# Mutational analysis of a minibinder against a bifunctional enoyl-CoA hydratase/phosphate acetyltransferase

The target is a bifunctional enoyl-CoA hydratase/phosphate acetyltransferase from Comamonadaceae, or possibly one domain of it.

Target sequence: MTADVSTASTPAPIAPGTEFGGRRVLTEHQLELAIALTGGTHPVHTSASAAQAAGFRGRIFHGAVSAALMAAAIGAHFRDEQIALLEQNNRFAAPTHPGDVLDSAWTVDEVRAAKRSGDTILALRGRMTNQDGVVVLESRATVLLRRPS

Starting binder sequence: GLDIRQSQRWYFDDDLDRPVLEVTTRVTDDDGVTLTATREFPSDPPSDGGDIEYLPYLADLDPVSTFTRADFEAARRRR

Predicted structure:
């Protein structure tokens, strides 16, 4: 029986122009978690007055949080695939604060076969916007998608 | 304002014999002065095509804490 051990379907090829994304609400609790997790205790993250002295309206999240949320949208979209994030390039265009609602949007720009049979390289272009339509992050990512050859 | 850019990429480090995550932060101020920092993290190998390997190194992805005003002032004096 040649097929009795396989449960995989053959998913459609990823097409250039494919769009996907996600939405997340940032909270005060998440900022405390980010501080505790990272050890990133720069006063702009821990003190509203220090953040205001630095030119922000209040405490800001670490840039790593918006980068992580952007990557998480990739993981969520491809959750049933074998993928690896090879590279992520970010421009941090505006700060993020507790109470922000962040929309992540990715577009597949290019799809290329990799050297190994069954491997595909995806070039992704994306941005994250807040509740006021402000771009907070511009992002590009390189993703390895591995499928059986 | 500041122009803040950061990249991360995985590569294999032959000396460590492990995959490494490289994080590069580049910040340019209003006067056009650019500061760059690169940090590398040893990491477990990626899974066999499973989930995205996301970073446990969130603090080192925070560009606002990478450089101070003094760093930019010192860079201007070295021109």
């Amino acid at each position: 029986m040649t097929a009795d051990v396989s449960t995989a379907s053959t998913p459609a090829p990823i097409a250039p122009g494919t769009e996907f994304g996600g939405r997340r609400v940032l909270t005060e609790h998440q900022l405390e978690l980010a501080i505790a997790l990272t050890g990133g205790t720069h006063p702009v993250h821990t003190s509203a007055s220090a953040a205001q002295a630095a030119g922000f309206r209040g405490r800001i999240f670490h840039g790593a949080v918006s980068a992580a949320l952007m990557a998480a949208a990739i993981g969520a979209h491809f959750r049933d695939e074998q993928i690896a994030l090879l590279e992520q390039n970010n421009r941090f265009a505006a700060p993020t604060h507790p109470g922000d609602v962040l929309d992540s949007a990715w577009t597949v720009d290019e799809v290329r076969a990799a050297k190994r049979s069954g491997d595909t390289i995806l070039a992704l272009r994306g941005r994250m916007t807040n509740q006021d339509g402000v771009v907070v992050l511009e992002s590009r990512a390189t993703v390895l998608l591995r499928r059986p050859s | 304002g500041l122009d803040i850019r950061q990249s991360q990429r995985w590569y294999f480090d032959d000396d460590l014999d492990r995959p490494v995550l490289e994080v590069t932060t580049r910040v340019t101020d209003d006067d056009g002065v650019t500061l760059t920092a690169t940090r590398e993290f040893p990491s477990d190998p990626p899974s066999d095509g499973g989930d995205i390997e996301y970073l446990p190194y969130l603090a080192d992805l925070d560009p606002v804490s990478t450089f101070t005003r003094a760093d930019f002032e010192a860079a201007r004096r070295r021109r």

Nothing here has been measured in an assay: all structures and all effects on binding are computed predictions.

## The first strand and the loops

Once D3→N + D48→M is introduced into the starting design, which serves as the first incumbent, the predicted interaction with the target persists essentially unaltered. Binder position 3, on the first strand, only grazes target R91 in either form. In the loop, D48 has no stable partner, whereas M48 lies against target Q82, I83, L144 and R146 and forms a backbone hydrogen bond with I83. These added contacts bring no evident benefit, and neither mutation is kept.

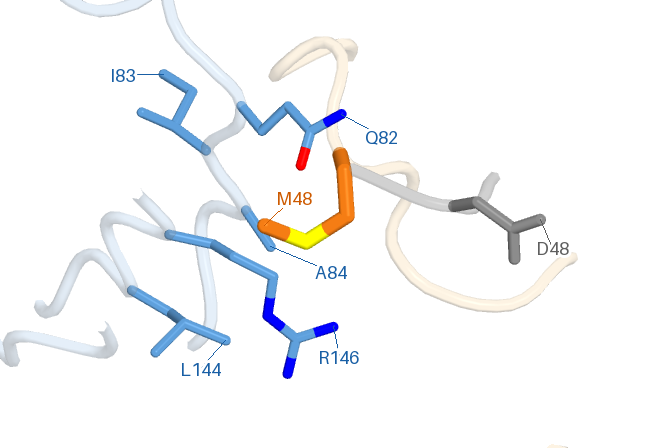
D48→M near target Q82, I83, A84, L144 and R146, with the old binder laid onto the new pose, the old side chain gray, the new one orange and target residues blue. Here and below, any dashes link polar atoms that lie close in one sampled model; the description keeps to bonds found in a majority of the models.

The R5→S + P63→L mutant should bind the target less avidly than the incumbent. Binder R5 rests against target R91 despite their like charges, and the loop residue P63 rests against target F92. The candidate cannot be placed reliably on the target, so its contacts are unknown. Any relief of charge repulsion is apparently outweighed, although the cost cannot be assigned to either mutation.

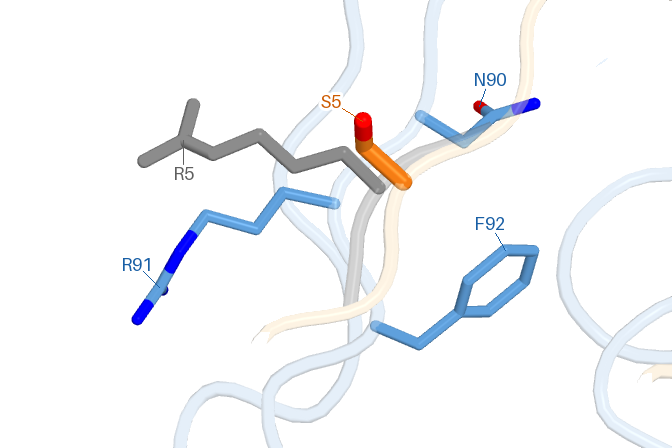
R5→S, shown with target N90, R91 and F92.

The Q6→F candidate's affinity is estimated to be lower than the incumbent's. Binder Q6 pairs its backbone with target N90, as neighbouring strands do in a sheet, and lies against target F92. Phenylalanine could in principle stack on that ring, but no dependable binding geometry emerges. The site may suit a slender, neutral polar side chain better than a rigid aromatic one.

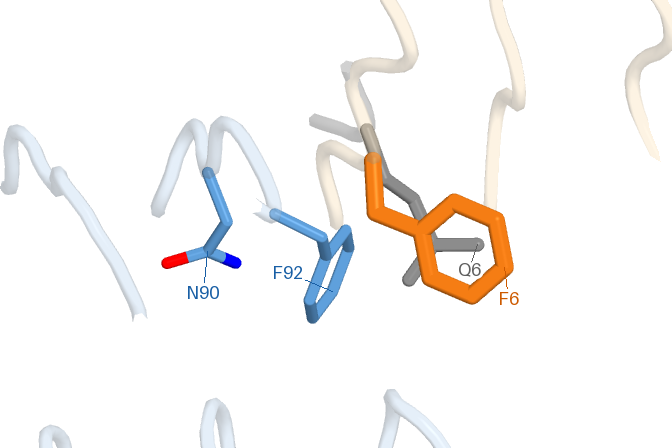
Q6→F, shown with target N90 and F92.

Versus the incumbent, Q6→K + R9→M is probably the weaker binder. The pair puts a positive charge at the strand position facing target N90 and F92, and removes the arginine that lies against the acidic target E87. Either change could be unfavorable, and the candidate's placement is too uncertain to interpret. The starting design remains the incumbent.

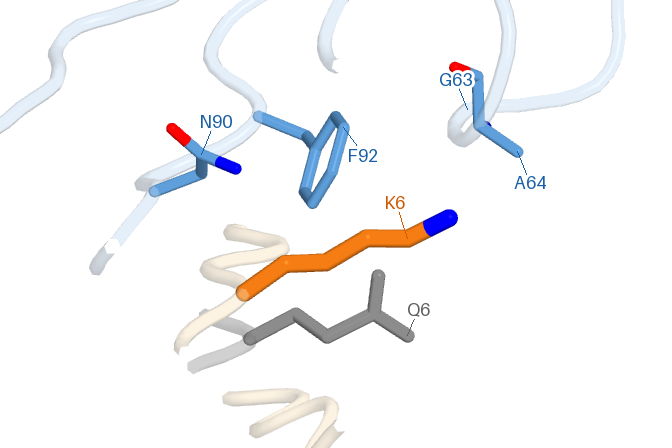
Q6→K laid onto the earlier design's pose, with target G63, A64, N90 and F92.

## The helix and its preceding loop

Once S47→T + P56→R is introduced, the modelled interaction strengthens greatly. Neither original residue has a steady target contact, and the replacements make little: T47 in the loop brushes target I83, and R56 in the helix brushes target L37 and T38. The binder as a whole, however, shifts. Its W10 and P46 settle against target L85, with which P46 also gains a backbone hydrogen bond. Meanwhile binder L58 leaves target T38, and binder D62 loses its packing and hydrogen bond with target H45.

Proline lacks the amide hydrogen used in helical hydrogen bonding, so replacing P56 may let the helix seat differently. This is an inference, since neither mutation is examined alone. Both are carried forward in the new incumbent.

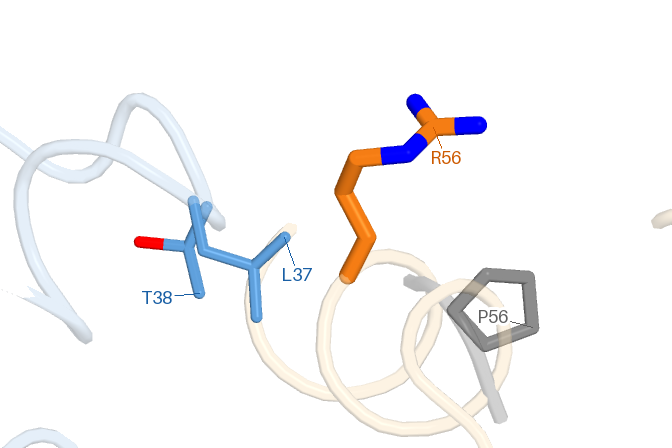
P56→R, shown with target L37 and T38.

The I52→L mutant should bind about as well as the incumbent. In the binder's helix, I52 leans on target L37, while its isomer leucine finds no lasting contact. Binder Y54 loses its contacts with target A68 and Q88, binder L55 trades target T38 for A68, and binder V64 gains target H42. These changes may roughly cancel, and I52 stays.

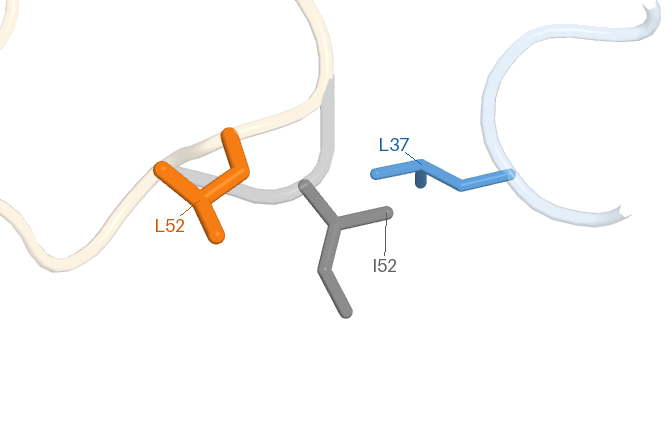
I52→L, shown with target L37.

For L55→Y, the estimated affinity is lower than the incumbent's. Binder L55 fits against target L37, T38 and A64, a largely nonpolar helical surface. Tyrosine keeps L37 but exchanges the others for A68. Although binder V64 gains target V44, binder Y54 loses target A68 and its hydrogen bond to Q88, and binder D62 loses its bond to the target A64 backbone. The larger ring plausibly fits this surface less well and displaces its neighbours.

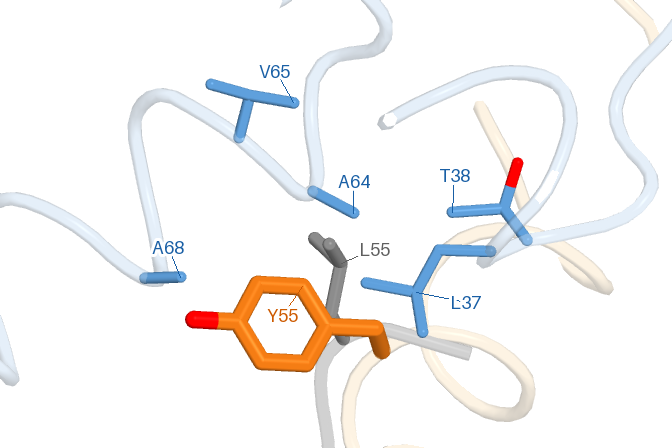
L55→Y, shown with target L37, T38, A64, V65 and A68.

Versus the incumbent, I52→Y + L55→A is predicted to be much the weaker binder. Y52 still lies against target L37, but A55 scarcely reaches target L37 and T38. The binder shifts, regaining the hydrogen bond from D62 to target H45 while giving up the contacts of W10 and P46 with target L85. Alongside the preceding candidate, this suggests that position 55 needs leucine's size and shape, though Y52 may share responsibility.

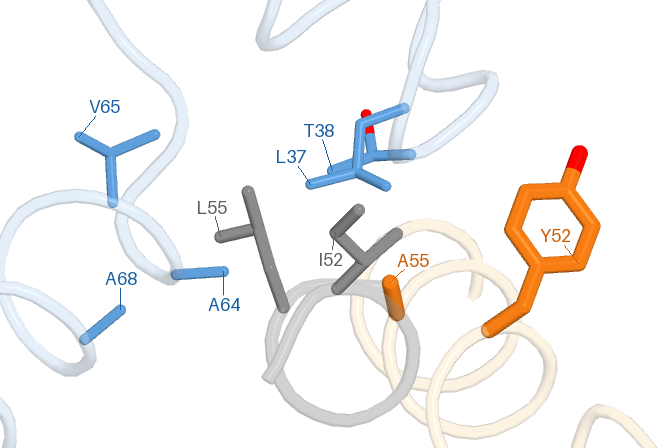
L55→A and I52→Y, shown with target L37, T38, A64, V65 and A68.

## The flanking loops and the helical face

Once P46→T + V64→A is introduced, the computed interaction weakens sharply. In the incumbent, P46 packs and hydrogen-bonds with target L85, while V64, beyond the other end of the helix, touches target I60 and H62. The candidate has no trustworthy bound arrangement. Threonine may loosen one loop and alanine offers less nonpolar surface in the other, but their effects cannot be separated.

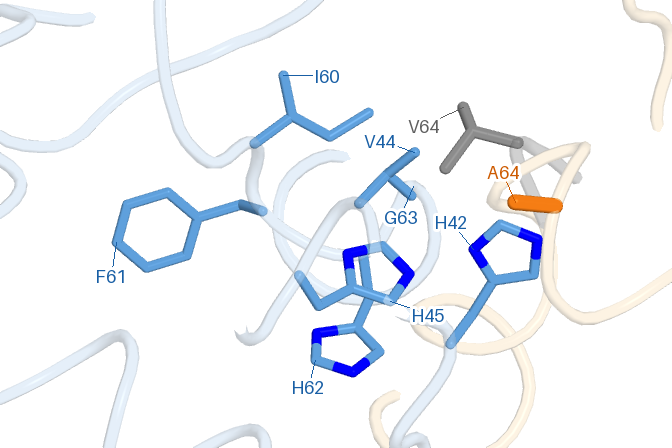
V64→A laid onto the earlier design's pose, with target H42, V44, H45, I60, F61, H62 and G63.

The P63→F mutant is expected to bind less avidly than the incumbent. Binder P63 nestles against target G63 and F92, whereas phenylalanine holds no steady contact. Binder D62 loses target H62 and its bond to the A64 backbone, and binder L55 loses target T38. New contacts from binder T47 to target I83 and from binder V64 to target H42 do not compensate. The compact, constrained proline probably shapes this loop for the target surface.

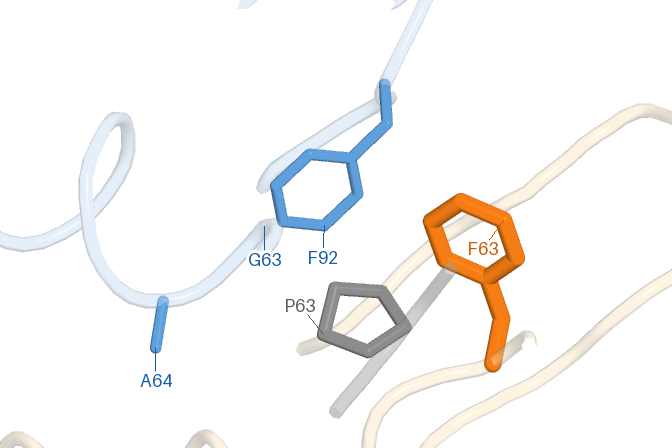
P63→F, shown with target G63, A64 and F92.

The affinity of R5→K + L58→W is estimated to be far below the incumbent's. K5 preserves the strand's packing against target R91. In the helix, L58 touches target A64, and tryptophan extends this to A67 and A68. Yet binder Q8 loses its packing with target Q88, binder P63 leaves target G63, and binder D62 loses its bond to target A64. The bulky indole may crowd the interface, although the lysine's contribution is unresolved.

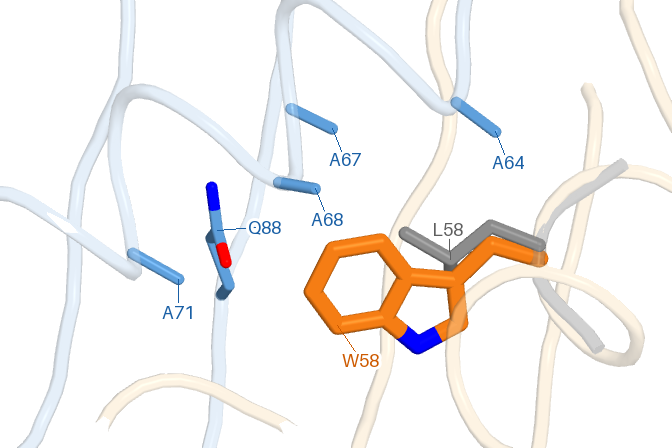
L58→W, shown with target A64, A67, A68, A71 and Q88.

Compared with the incumbent, P46→V + L55→N is modelled as a far weaker binder. V46 retains neither proline's packing nor its backbone bond with target L85. The polar N55 only skims target L37, where leucine covers L37, T38 and A64. Binder Q8 and Y54 also lose contacts with target Q88, and binder V64 leaves target H62. The result is consistent with a preference for P46 and L55, without isolating either.

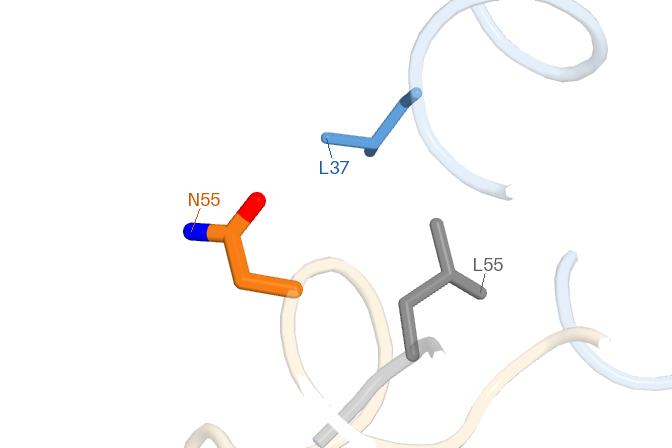
L55→N beside target L37, with the old binder laid onto the new pose.

## The paired strand and the neighbouring helix and loop

Once Q8→W is introduced, the predicted interaction strengthens. Binder Q8 pairs its backbone with target Q88 and rests against it. Tryptophan preserves that pairing, adds a further hydrogen bond to Q88 and spreads along target L85, L86, E87 and Q88. Binder W10 and P46 cease to pack against L85, but the broad indole, which offers both nonpolar surface and a hydrogen-bond donor, appears to more than replace them. This candidate becomes the incumbent.

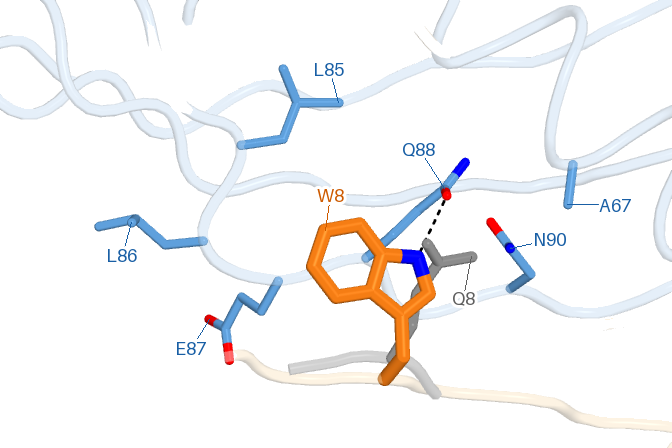
Q8→W, shown with target A67, L85, L86, E87, Q88 and N90.

The I52→T + A59→E mutant should bind far less avidly than the new incumbent. Binder I52 by now only grazes target L37, and threonine has no stable contact. Binder A59 sits against target T38, while glutamate lies against G39 and G40 instead. Binder W8 moves from target L85 and L86 toward A64 and A67, and binder S7 exchanges packing for a hydrogen bond with target N89. A long, charged side chain at 59 may disturb the helix's seating, but T52 could also contribute.

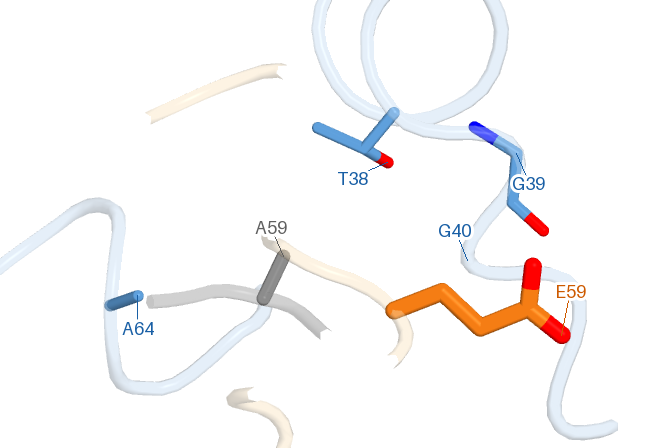
A59→E, shown with target T38, G39, G40 and A64.

The Q6→I candidate's estimated affinity is much lower than the incumbent's. Isoleucine keeps the pairing with target N90 and the contact with F92, and even adds a hydrogen bond to N90, so the local contacts do not explain the result. Farther away, binder S7 and V64 gain contacts with target N89 and H42 respectively, but binder L55 loses target T38 and V65, and binder D62 loses target H62. As with the earlier replacements, glutamine's shape and polarity may be hard to reproduce.

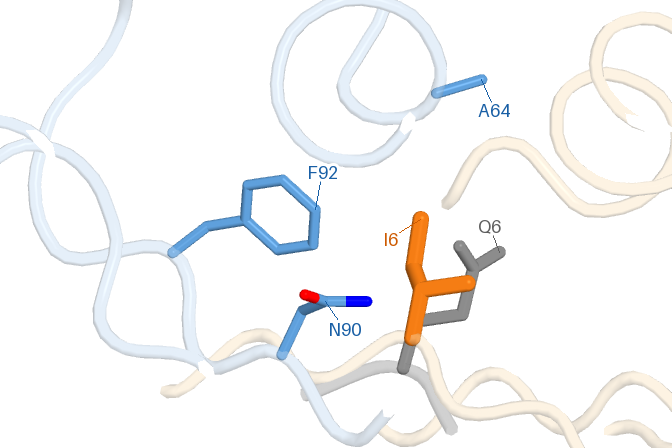
Q6→I, shown with target A64, N90 and F92.

Versus the incumbent, S7→N + P63→M is predicted to be by far the weaker binder. N7 touches target N89 as serine does, whereas M63 loses proline's hold on target G63 and F92. Binder V64 gains target V44, but Y54 in the binder's helix leaves target A71, and its neighbour L55 leaves target T38 and A64. The resemblance to P63→F points to the loss of proline, although an effect of N7 is not excluded.

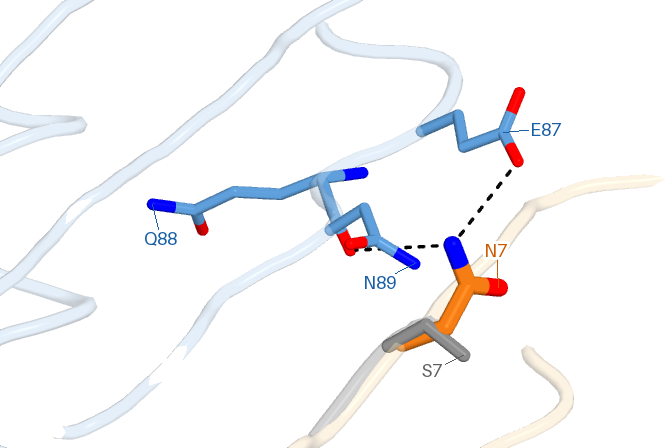
S7→N, shown with target E87, Q88 and N89.

## The complete interface

The best design carries Q8→W + S47→T + P56→R. It is predicted to bind far better than the starting design, and its interface is modelled with confidence.

Final binder sequence: GLDIRQSWRWYFDDDLDRPVLEVTTRVTDDDGVTLTATREFPSDPPTDGGDIEYLRYLADLDPVSTFTRADFEAARRRR

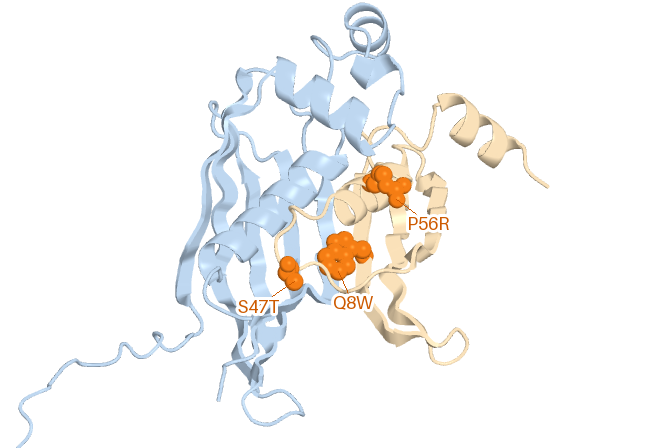
The final complex, with the target pale blue, the binder pale orange and the side chains that differ from the start as orange spheres.

The predictions favor a binder strand whose I4, Q6, W8 and W10 pair through their backbones with target F92, N90, Q88 and L86 respectively. Tryptophan at position 8 is the only individually isolated gain. Position 6 favors glutamine over phenylalanine or isoleucine, and possibly over lysine.

Against the target's helices, the predictions favor modest nonpolar side chains at binder L55, L58 and A59, with Y54 lying on target A68 and A71 and hydrogen-bonding to Q88. Binder position 52 accepts isoleucine or leucine. T47 and R56 are favored as a pair, apparently through their effect on the pose. In the loops, the favored arrangement has binder P46 bonded to target L85, binder D62 bonded to the target backbone at G63 and A64, binder P63 against target G63 and F92, and binder V64 against target I60.

The predictions argue most directly against replacing binder Q6, L55 or P63. With less certainty, because the mutations come in pairs, they also disfavor losing P46, enlarging L58, charging A59 or shrinking V64. Extra contact at one position is not enough in these models, particularly when it comes at the expense of the surrounding strand, helix and loops.